# Mutating a minibinder against a DUF4864 domain-containing protein

The target is a DUF4864 domain-containing protein from Alphaproteobacteria.

Target sequence: MRVFLLTLVVVFAATSAKADNSLPETETAAIRTVIQDQLDAFNRDDGVRAFSHASPDIQGIFQTVEVFMTMVRSGYQPVYRSARHEFGQLHVVDGEPIQEVYVTGQDGMAALAVYTMQQQPDGTWKINGCSLYPVPDVSV

Starting binder sequence: EEVAELFAALMSASAEEYEEISEELLEKIKEEVDEEDYENIKEVLENIYKKYSESDDDDDDDDSKKKFLKNFFQPVYNYYQEVKEKNQ

A model of the two together, with the target as the first chain:
């Protein structure tokens, strides 16, 4: 009973936001720069630059810029033609940064893009995954 | 539907089960998309399988495998959903 009460106090205190970002701000900024550069590259149809931000694993799976761009164009429209983006929370899970990005496509469609990031041996960041989730339309 | 269930089955498949499930998945996708889209899906699924087989050892928990597979299967599923709608 007393141990249970102490556990409750610790759990309540642990709900405070003590470590919502365990990366240095310089690394967080570097991650966000990579994502923004890829979004800009998609809007220019610069497939070489957009593909260059993908991790070696992603590049091995898609193998060519042409296949990569084809799948992004068809399956990731708000990312492929973004009009606006807003960075959300960054979380580190098992050493991998996960960056939330709220994206509005040029057609007005909103999505939550969740990027999994991978640090390279030279310290640079690559995108190792991106999942899209719908968000409510909140146009005002 | 059958394709969505087969994609979900791939995410839980062992390396031995993957090849059989992917063959069934590709047979159904072939009926729904044009030849170029089918070949793109097939190539990417084969490459995911190679990557999965290279990293398939006994030390990972179920959540780590699901995260790995989700990062690679999600683009393919999104692509299939879009190109399927073009054929209706």
């Amino acid at each position: 009973m007393r141990v249970f009460l102490l556990t409750l106090v610790v759990v309540f205190a642990a709900t405070s936001a003590k470590a919502d970002n365990s990366l240095p701000e310089t690394e967080t900024a570097a991650i966000r720069t990579v994502i923004q550069d890829q979004l800009d590259a998609f809007n220019r149809d610069d497939g070489v630059r957009a593909f260059s931000h993908a991790s070696p694993d992603i590049q091995g799976i898609f193998q060519t810029v042409e296949v990569f761009m084809t799948m992004v164009r068809s399956g990731y429209q708000p990312v492929y033609r973004s009009a606006r983006h807003e960075f959300g929370q960054l979380h580190v899970v098992d050493g991998e940064p996960i960056q939330e990005v709220y994206v509005t496509g040029q057609d007005g469609m909103a999505a939550l893009a969740v990027y999994t990031m991978q640090q390279q041996p030279d310290g640079t960041w690559k995108i190792n995954g991106c999942s899209l989730y719908p968000v409510p339309d909140v146009s005002v | 539907e059958e394709v969505a269930e087969l994609f979900a089955a791939l995410m839980s498949a062992s390396a031995e089960e993957y090849e059989e499930i992917s063959e069934e998945l590709l047979e159904k996708i072939k009926e729904e998309v044009d030849e170029e889209d089918y070949e793109n899906i097939k190539e990417v699924l084969e490459n995911i399988y190679k990557k999965y087989s290279e990293s398939d050892d006994d030390d990972d928990d179920d959540d780590s495998k699901k995260k790995f597979l989700k990062n690679f299967f999600q683009p393919v599923y999104n692509y299939y959903q879009e190109v399927k709608e073009k054929n209706q």

Every structure and binding outcome here comes from computation, not from experiment.

## Round 1: p.Ile41Met

Binder Ile41, in helix 3, has no consistent contact with the target. Changing it to methionine is predicted to be neutral. The longer side chain only grazes target Met71, probably too lightly to matter, and the starting sequence remains the working design.

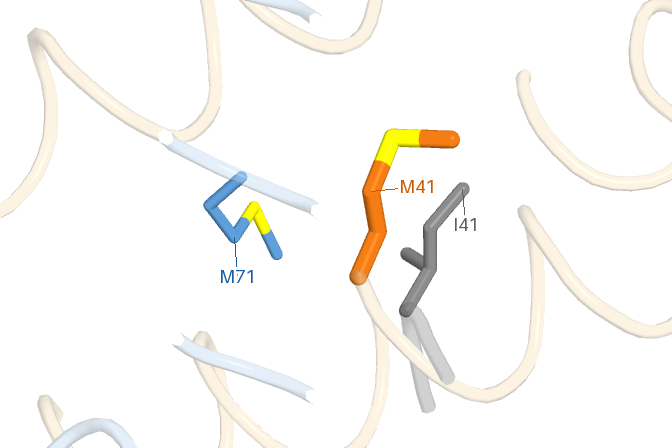
The p.Ile41Met site, with the old side chain in gray, the new one in orange and target Met71 in blue. Only one of the repeated predictions is pictured each time, with dashes for its possible hydrogen bonds; only those that persist from model to model count as bonds in the text.

## Round 2: p.Glu82Lys + p.Val83Ile

In binder helix 4, Glu82 rests against target Ser74, while Val83 makes no lasting contact. The pair ranks about the same and is dropped. Lys82 still meets target Ser74 and Ile83 stays unengaged, suggesting that charge matters little at position 82.

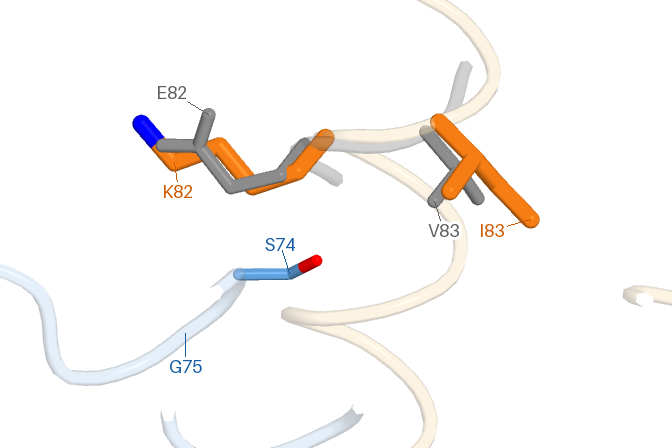
The p.Glu82Lys + p.Val83Ile sites, with target Ser74 and Gly75.

## Round 3: p.Ile41Ala + p.Gln74Ile

Binder Ile41 has no regular partner, and Gln74, in helix 4, brushes target Tyr76 and Ser131. Predicted affinity is essentially unchanged, so neither mutation is kept. The binder repositions, with Ala41 skimming target Met71 and Ile74 making no stable contact. Neither original side chain seems essential.

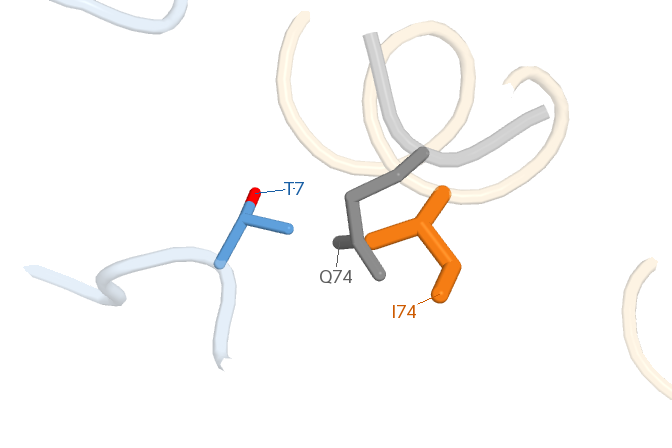
The p.Gln74Ile site with target Thr7, the old binder overlaid on the new pose.

## Round 4: p.Val44Leu + p.Tyr79Leu

Binder Val44, in helix 3, sits against target Phe62 and Met71; Tyr79, in helix 4, covers target Thr70 and Met71. The double mutation is predicted to weaken binding and is discarded. The model cannot place this variant reliably. Leucine may crowd position 44 or poorly replace the flat ring at 79.

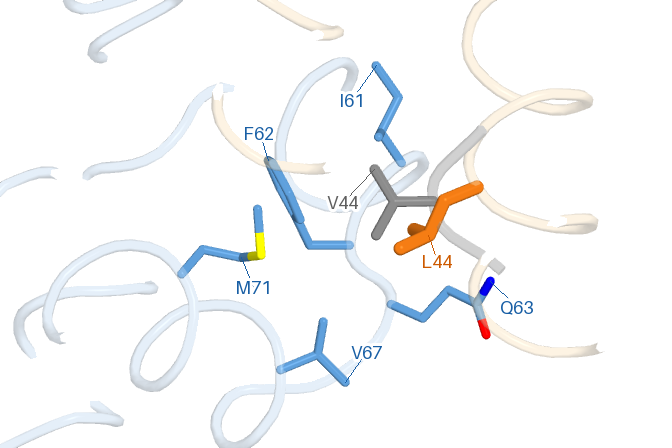
The p.Val44Leu site, with target Ile61, Phe62, Gln63, Val67 and Met71.

## Round 5: p.Lys51Phe + p.Lys70Arg

Binder Lys51, in helix 3, forms a salt bridge with target Asp57, and Lys70, in helix 4, hydrogen-bonds to target Tyr133. The variant ranks level with the working design, which stays. Phe51 lies across target Asp57, Gly60 and Ile61, Arg70 loses the hydrogen bond, and binder Asn47 reaches target Gln63. New packing may offset the lost polar interactions.

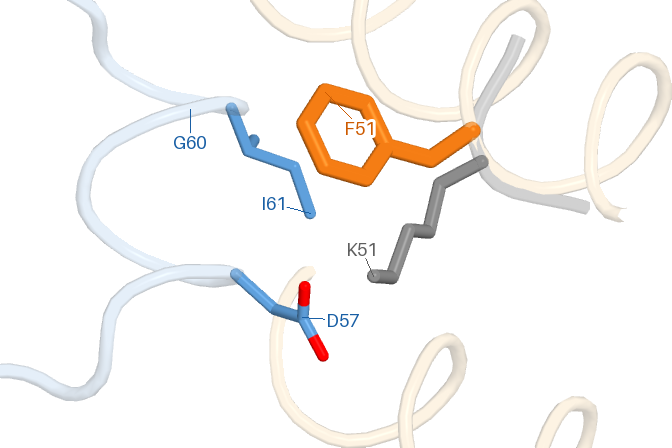
The p.Lys51Phe site, with target Asp57, Gly60 and Ile61.

## Round 6: p.Asn47Phe + p.Tyr79His

Binder Asn47, in helix 3, touches target Ile61 and hydrogen-bonds to its backbone, while Tyr79 covers target Thr70 and Met71. By the model, this variant is far less likely to bind, and it is rejected. No dependable pose emerges. Phenylalanine's side chain cannot make that hydrogen bond, and histidine is smaller and more polar than tyrosine; either could be responsible.

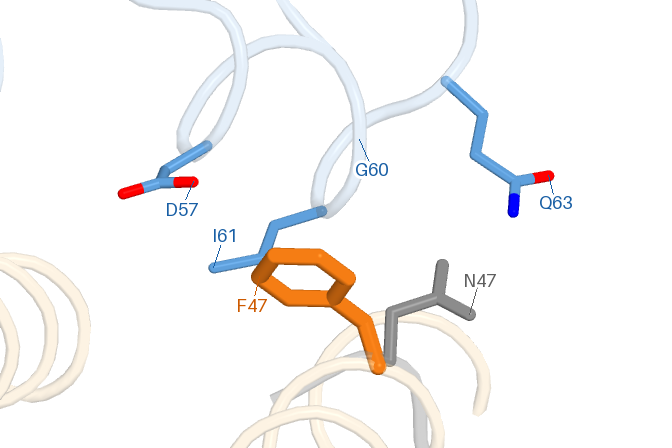
The p.Asn47Phe site overlaid on the earlier pose, with target Asp57, Gly60, Ile61 and Gln63.

## Round 7: p.Asn40Ile + p.Tyr79Phe

Binder Asn40, in helix 3, lightly touches target Val67 and Met71, near Tyr79's contact with target Thr70 and Met71. The pair ranks better and enters the working design.

Ile40 keeps the same light contacts, and Phe79 adds target Ser74, although binder Val44 loses target Met71. Both mutations remove polar groups near a methionine, which plausibly suits this hydrophobic patch, but their contributions cannot be separated.

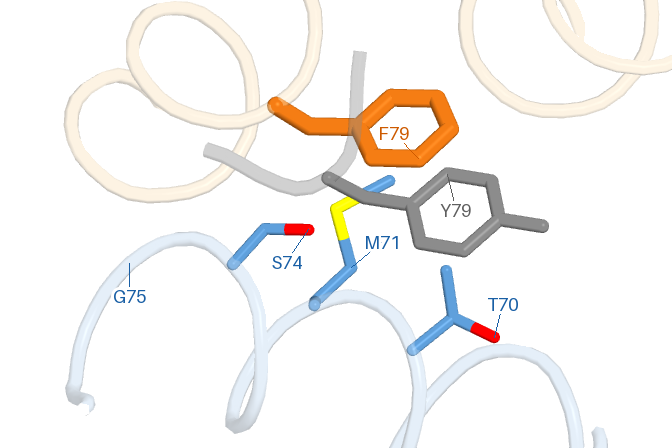
The p.Tyr79Phe site, with target Thr70, Met71, Ser74 and Gly75.

## Round 8: p.Glu43Tyr + p.Phe79Asn

Binder Glu43, in helix 3, just reaches target Gln63, and Phe79 spans target Thr70, Met71 and Ser74. Predicted affinity is much lower, and both mutations are discarded. The variant's placement is uncertain. Trading a broad nonpolar ring for a small amide is the likely cost, though Tyr43 may contribute.

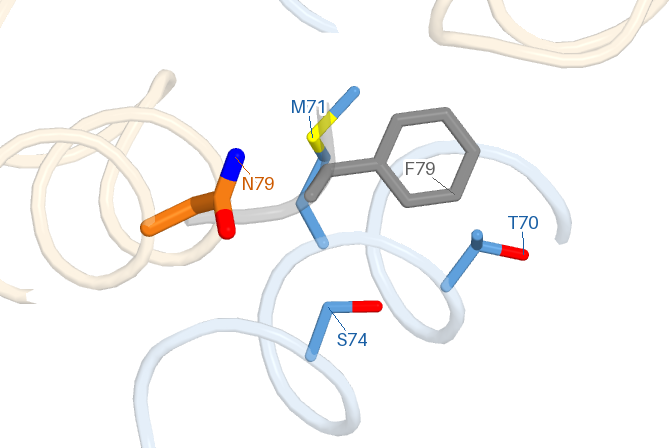
The p.Phe79Asn site overlaid on the earlier pose, with target Thr70, Met71 and Ser74.

## Round 9: p.Glu5Tyr

Binder Glu5, in helix 1, has no persistent target partner. Tyrosine here is predicted to be neutral and is not retained. It finds no partner either, which probably explains the result, although binder Phe72 loses contact with target Phe62.

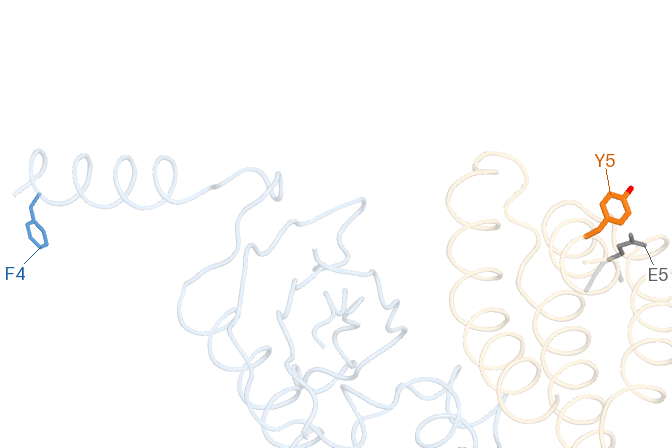
The p.Glu5Tyr site, with target Phe4.

## Round 10: p.Asn71Ser

Binder Asn71, in helix 4, makes glancing contact with target Tyr76 and Ser131. Serine is predicted to strengthen binding and is carried forward.

Ser71 has no consistent contact, so direct interactions do not explain the gain. Binder Asp61 is no longer close to target Asp94, however, and the smaller residue may permit an adjustment that eases this charge repulsion.

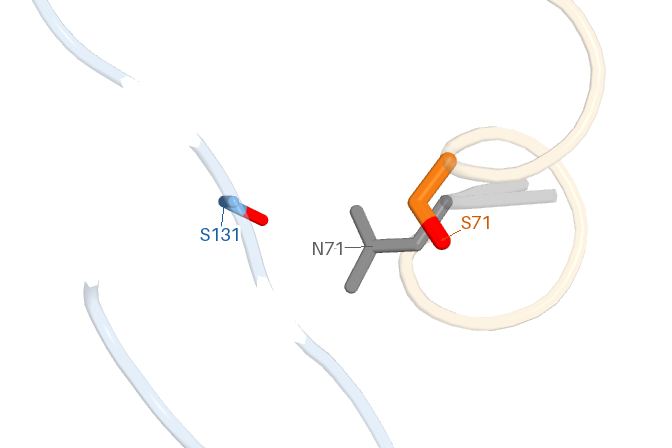
The p.Asn71Ser site, with target Ser131.

## Round 11: p.Glu1Met + p.Pro75Ala

Binder Glu1, in the terminal loop, does not engage the target, whereas Pro75, in helix 4, leans on target Tyr76. The pair ranks worse and is set aside. Met1 stays free, Ala75 still meets target Tyr76, and binder Val44 regains target Met71. These contacts do not account for the decline.

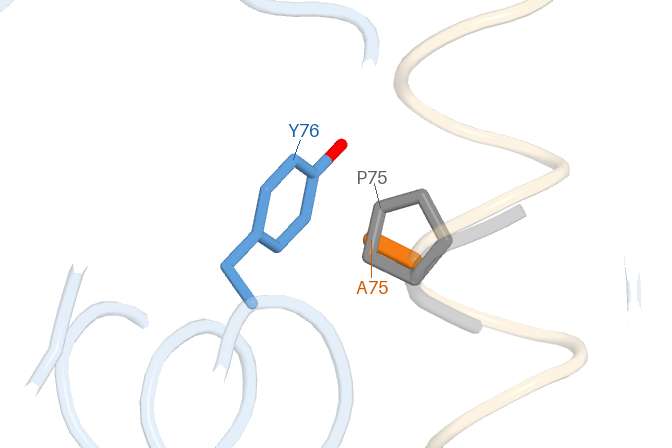
The p.Pro75Ala site with target Tyr76, the old binder overlaid on the new pose.

## Round 12: p.Lys67Arg

Binder Lys67, in helix 4, has no stable contact in the working design. Arginine leaves predicted affinity about where it was, so lysine stays. Arg67 is also unpaired and keeps the positive charge, probably changing little, though binder Phe68 gains contact with target Ile61.

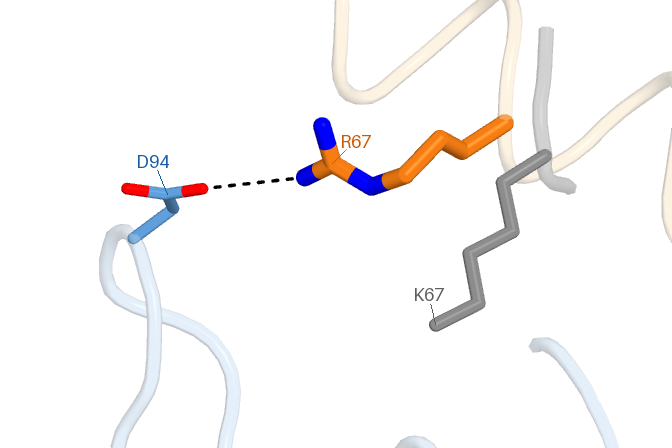
The p.Lys67Arg site, with target Asp94.

## Round 13: p.Pro75Glu

Binder Pro75 sets its nonpolar ring against target Tyr76. Glutamate is predicted to be deleterious and is not kept. Glu75 hydrogen-bonds to that tyrosine, while binder Glu82 loses its hydrogen bond to target Ser74. The new bond may not repay the cost of drawing a charged group out of water.

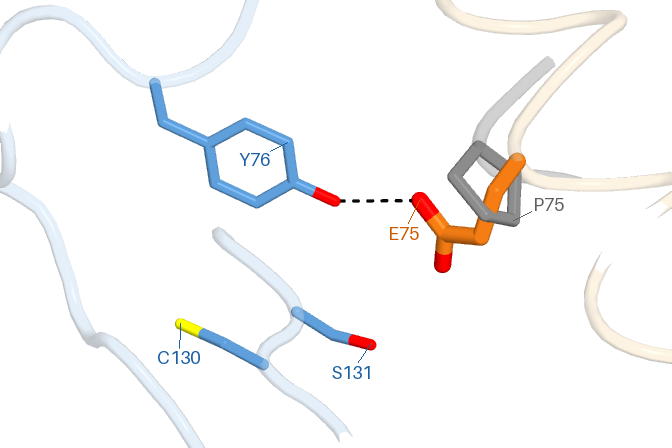
The p.Pro75Glu site with target Tyr76, Cys130 and Ser131, the old binder overlaid on the new pose.

## Round 14: p.Phe72Met + p.Val83Ala

In binder helix 4, Phe72 nestles among target Ile58, Ile61 and Phe62, while Val83 has no regular partner. The model finds this variant more likely to bind, and both mutations join the working design.

Met72 keeps those partners, Ala83 has none, and binder Phe68 picks up target Ile61. Flexible methionine may fit the hydrophobic cluster better than a rigid ring, or alanine may help by favoring the helix.

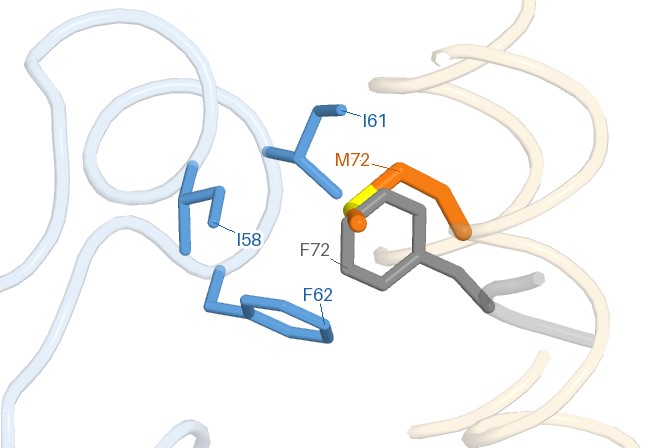
The p.Phe72Met site, with target Ile58, Ile61 and Phe62.

## Round 15: p.Lys51Thr + p.Phe79Thr

Binder Lys51 pairs its charge with target Asp57, and Phe79 lies over target Thr70 and Met71. With threonine at both positions, the variant ranks far worse and is rejected.

The binder moves, and Thr51 merely brushes target Ile61. Thr79 meets target Met71 and Ser74 and hydrogen-bonds to the Met71 backbone. This bond and extra packing by binder Ile40 and Val44 apparently cannot replace the ring, the salt bridge and a lost hydrogen bond from binder Glu82.

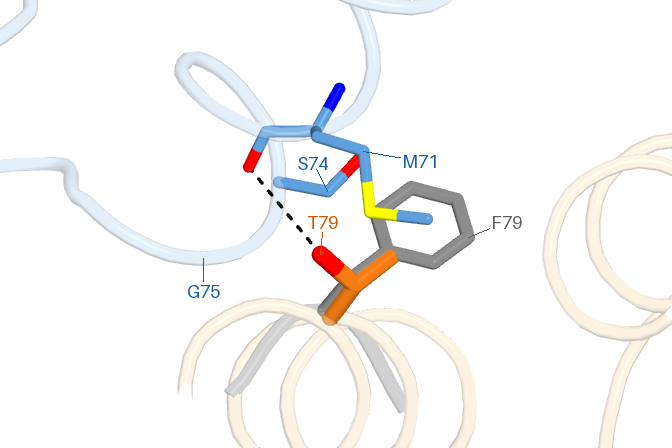
The p.Phe79Thr site with target Met71, Ser74 and Gly75, the old binder overlaid on the new pose.

## Round 16: p.Phe68Pro

Binder Phe68, in helix 4, presses against target Asp57, Ile58, Ile61 and Asn128. Proline lowers predicted affinity and is discarded. In an altered pose, Pro68 only skims target Glu96, Thr116 and Asn128, and binder Asn47 loses target Gln63. Lost aromatic packing is the likely cause, and proline may also disturb the helix.

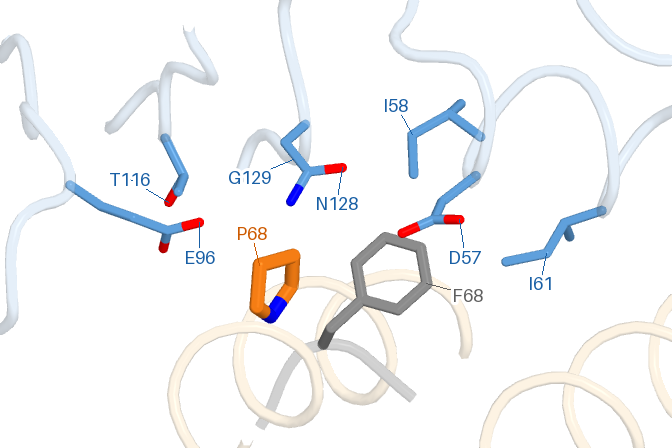
The p.Phe68Pro site, with target Asp57, Ile58, Ile61, Glu96, Thr116 and Asn128.

## Round 17: p.Phe68Ile + p.Val76Ala

Binder Phe68 bridges target Asp57, Ile58, Ile61 and Asn128, while Val76, further along helix 4, grazes target Met71. The pair is predicted to weaken binding greatly and is dropped. Ile68 retains only target Asn128, and Ala76 keeps its faint contact. Hydrophobicity without the ring's reach seems insufficient at 68, although Ala76 may share the blame.

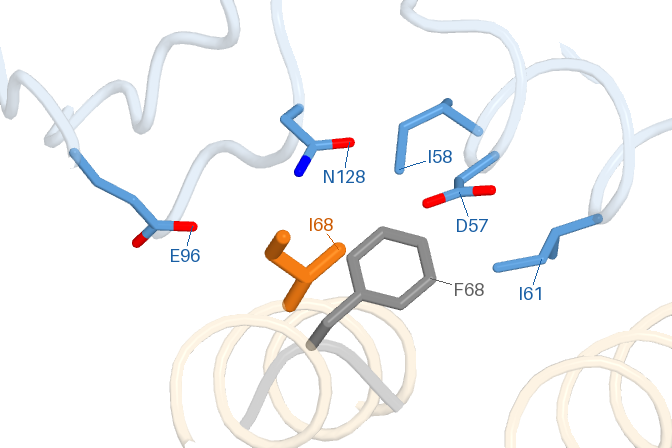
The p.Phe68Ile site, with target Asp57, Ile58, Ile61, Glu96 and Asn128.

## Round 18: p.Met72Val + p.Phe79Asp

Binder Met72 contacts target Ile58, Ile61 and Phe62, and Phe79 covers target Thr70 and Met71. The combination is predicted to be strongly deleterious, so the working design stands.

Val72 reaches only target Ile61. Asp79 touches target Met71 and hydrogen-bonds to Ser74, and binder Ser64, Gln74 and Asn78 also gain hydrogen bonds. Reduced hydrophobic packing probably outweighs them all.

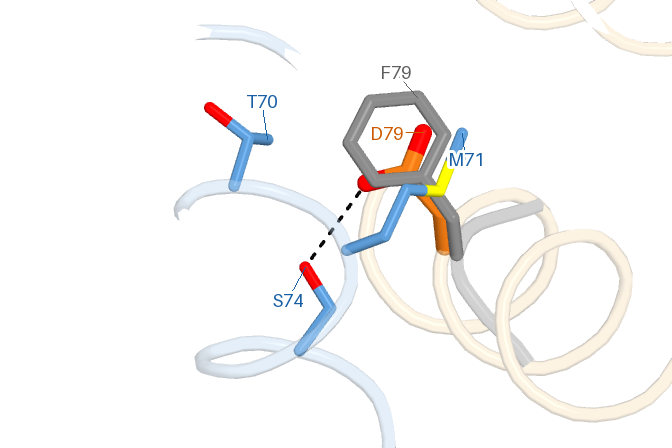
The p.Phe79Asp site, with target Thr70, Met71 and Ser74.

## Round 19: p.Pro75Ala + p.Asn78Leu

In binder helix 4, Pro75 touches target Met71 and Tyr76, and Asn78 rests on target Gly75. Together the mutations are predicted to be beneficial, and both are kept.

Ala75 sits against target Tyr76 and hydrogen-bonds to it through its own backbone, while Leu78 covers target Gly75 and Tyr76. Binder Lys67 now meets target Ile98, and binder Ser71 bonds to the backbone of target Cys130. These gains seem to outweigh binder Glu82's lost hydrogen bond and binder Asp63's approach to target Asp94. Since p.Pro75Ala belongs to a pair that ranks worse in round 11, Leu78 or the changed background may make the difference.

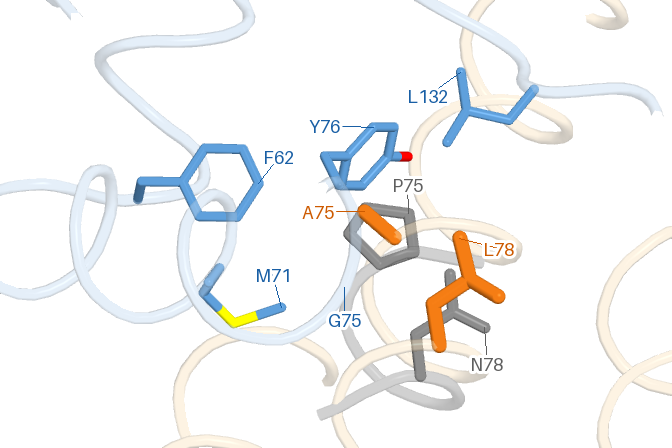
The p.Pro75Ala + p.Asn78Leu sites, with target Phe62, Met71, Gly75, Tyr76 and Leu132.

## The final design

The best design overall ranks far better than the start, and its predicted interface is confident. It carries p.Asn40Ile + p.Asn71Ser + p.Phe72Met + p.Pro75Ala + p.Asn78Leu + p.Tyr79Phe + p.Val83Ala.

Final binder sequence: EEVAELFAALMSASAEEYEEISEELLEKIKEEVDEEDYEIIKEVLENIYKKYSESDDDDDDDDSKKKFLKSMFQAVYLFYQEAKEKNQ

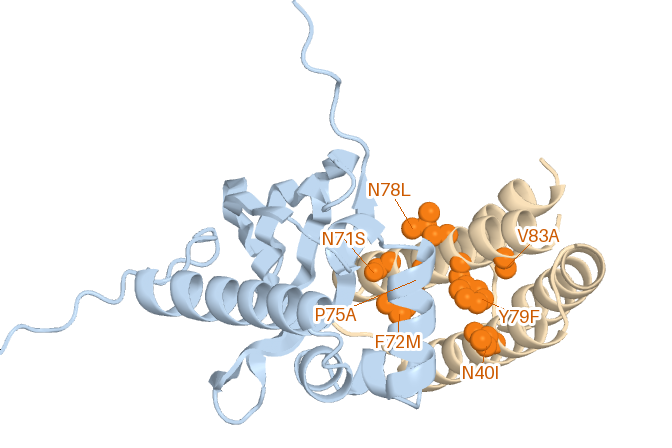
The final complex, with the target in pale blue, the binder in pale orange and side chains that differ from the start as orange spheres.

## What this target wants from a binder

The predictions favor a hydrophobic face on binder helices 3 and 4. Binder Val44, Ile48, an aromatic Phe68 and a long, nonpolar Met72 cover the patch around target Ile58, Ile61 and Phe62. Binder position 79 does best with a phenyl ring over target Thr70 and Met71. Every variant with leucine, histidine, asparagine, threonine or aspartate there ranks worse, although each carries a second mutation.

Near target Tyr76, the predictions favor a small serine at binder position 71, and alanine at 75 together with leucine at 78. The best design also retains binder Asn47's hydrogen bond to the target Ile61 backbone and binder Lys51's salt bridge to target Asp57, though phenylalanine appears tolerated at 51.

The model argues against shortening the side chains at binder positions 68, 72 and 79, placing negative charge at 75 or 79, and trading hydrophobic coverage for extra hydrogen bonds.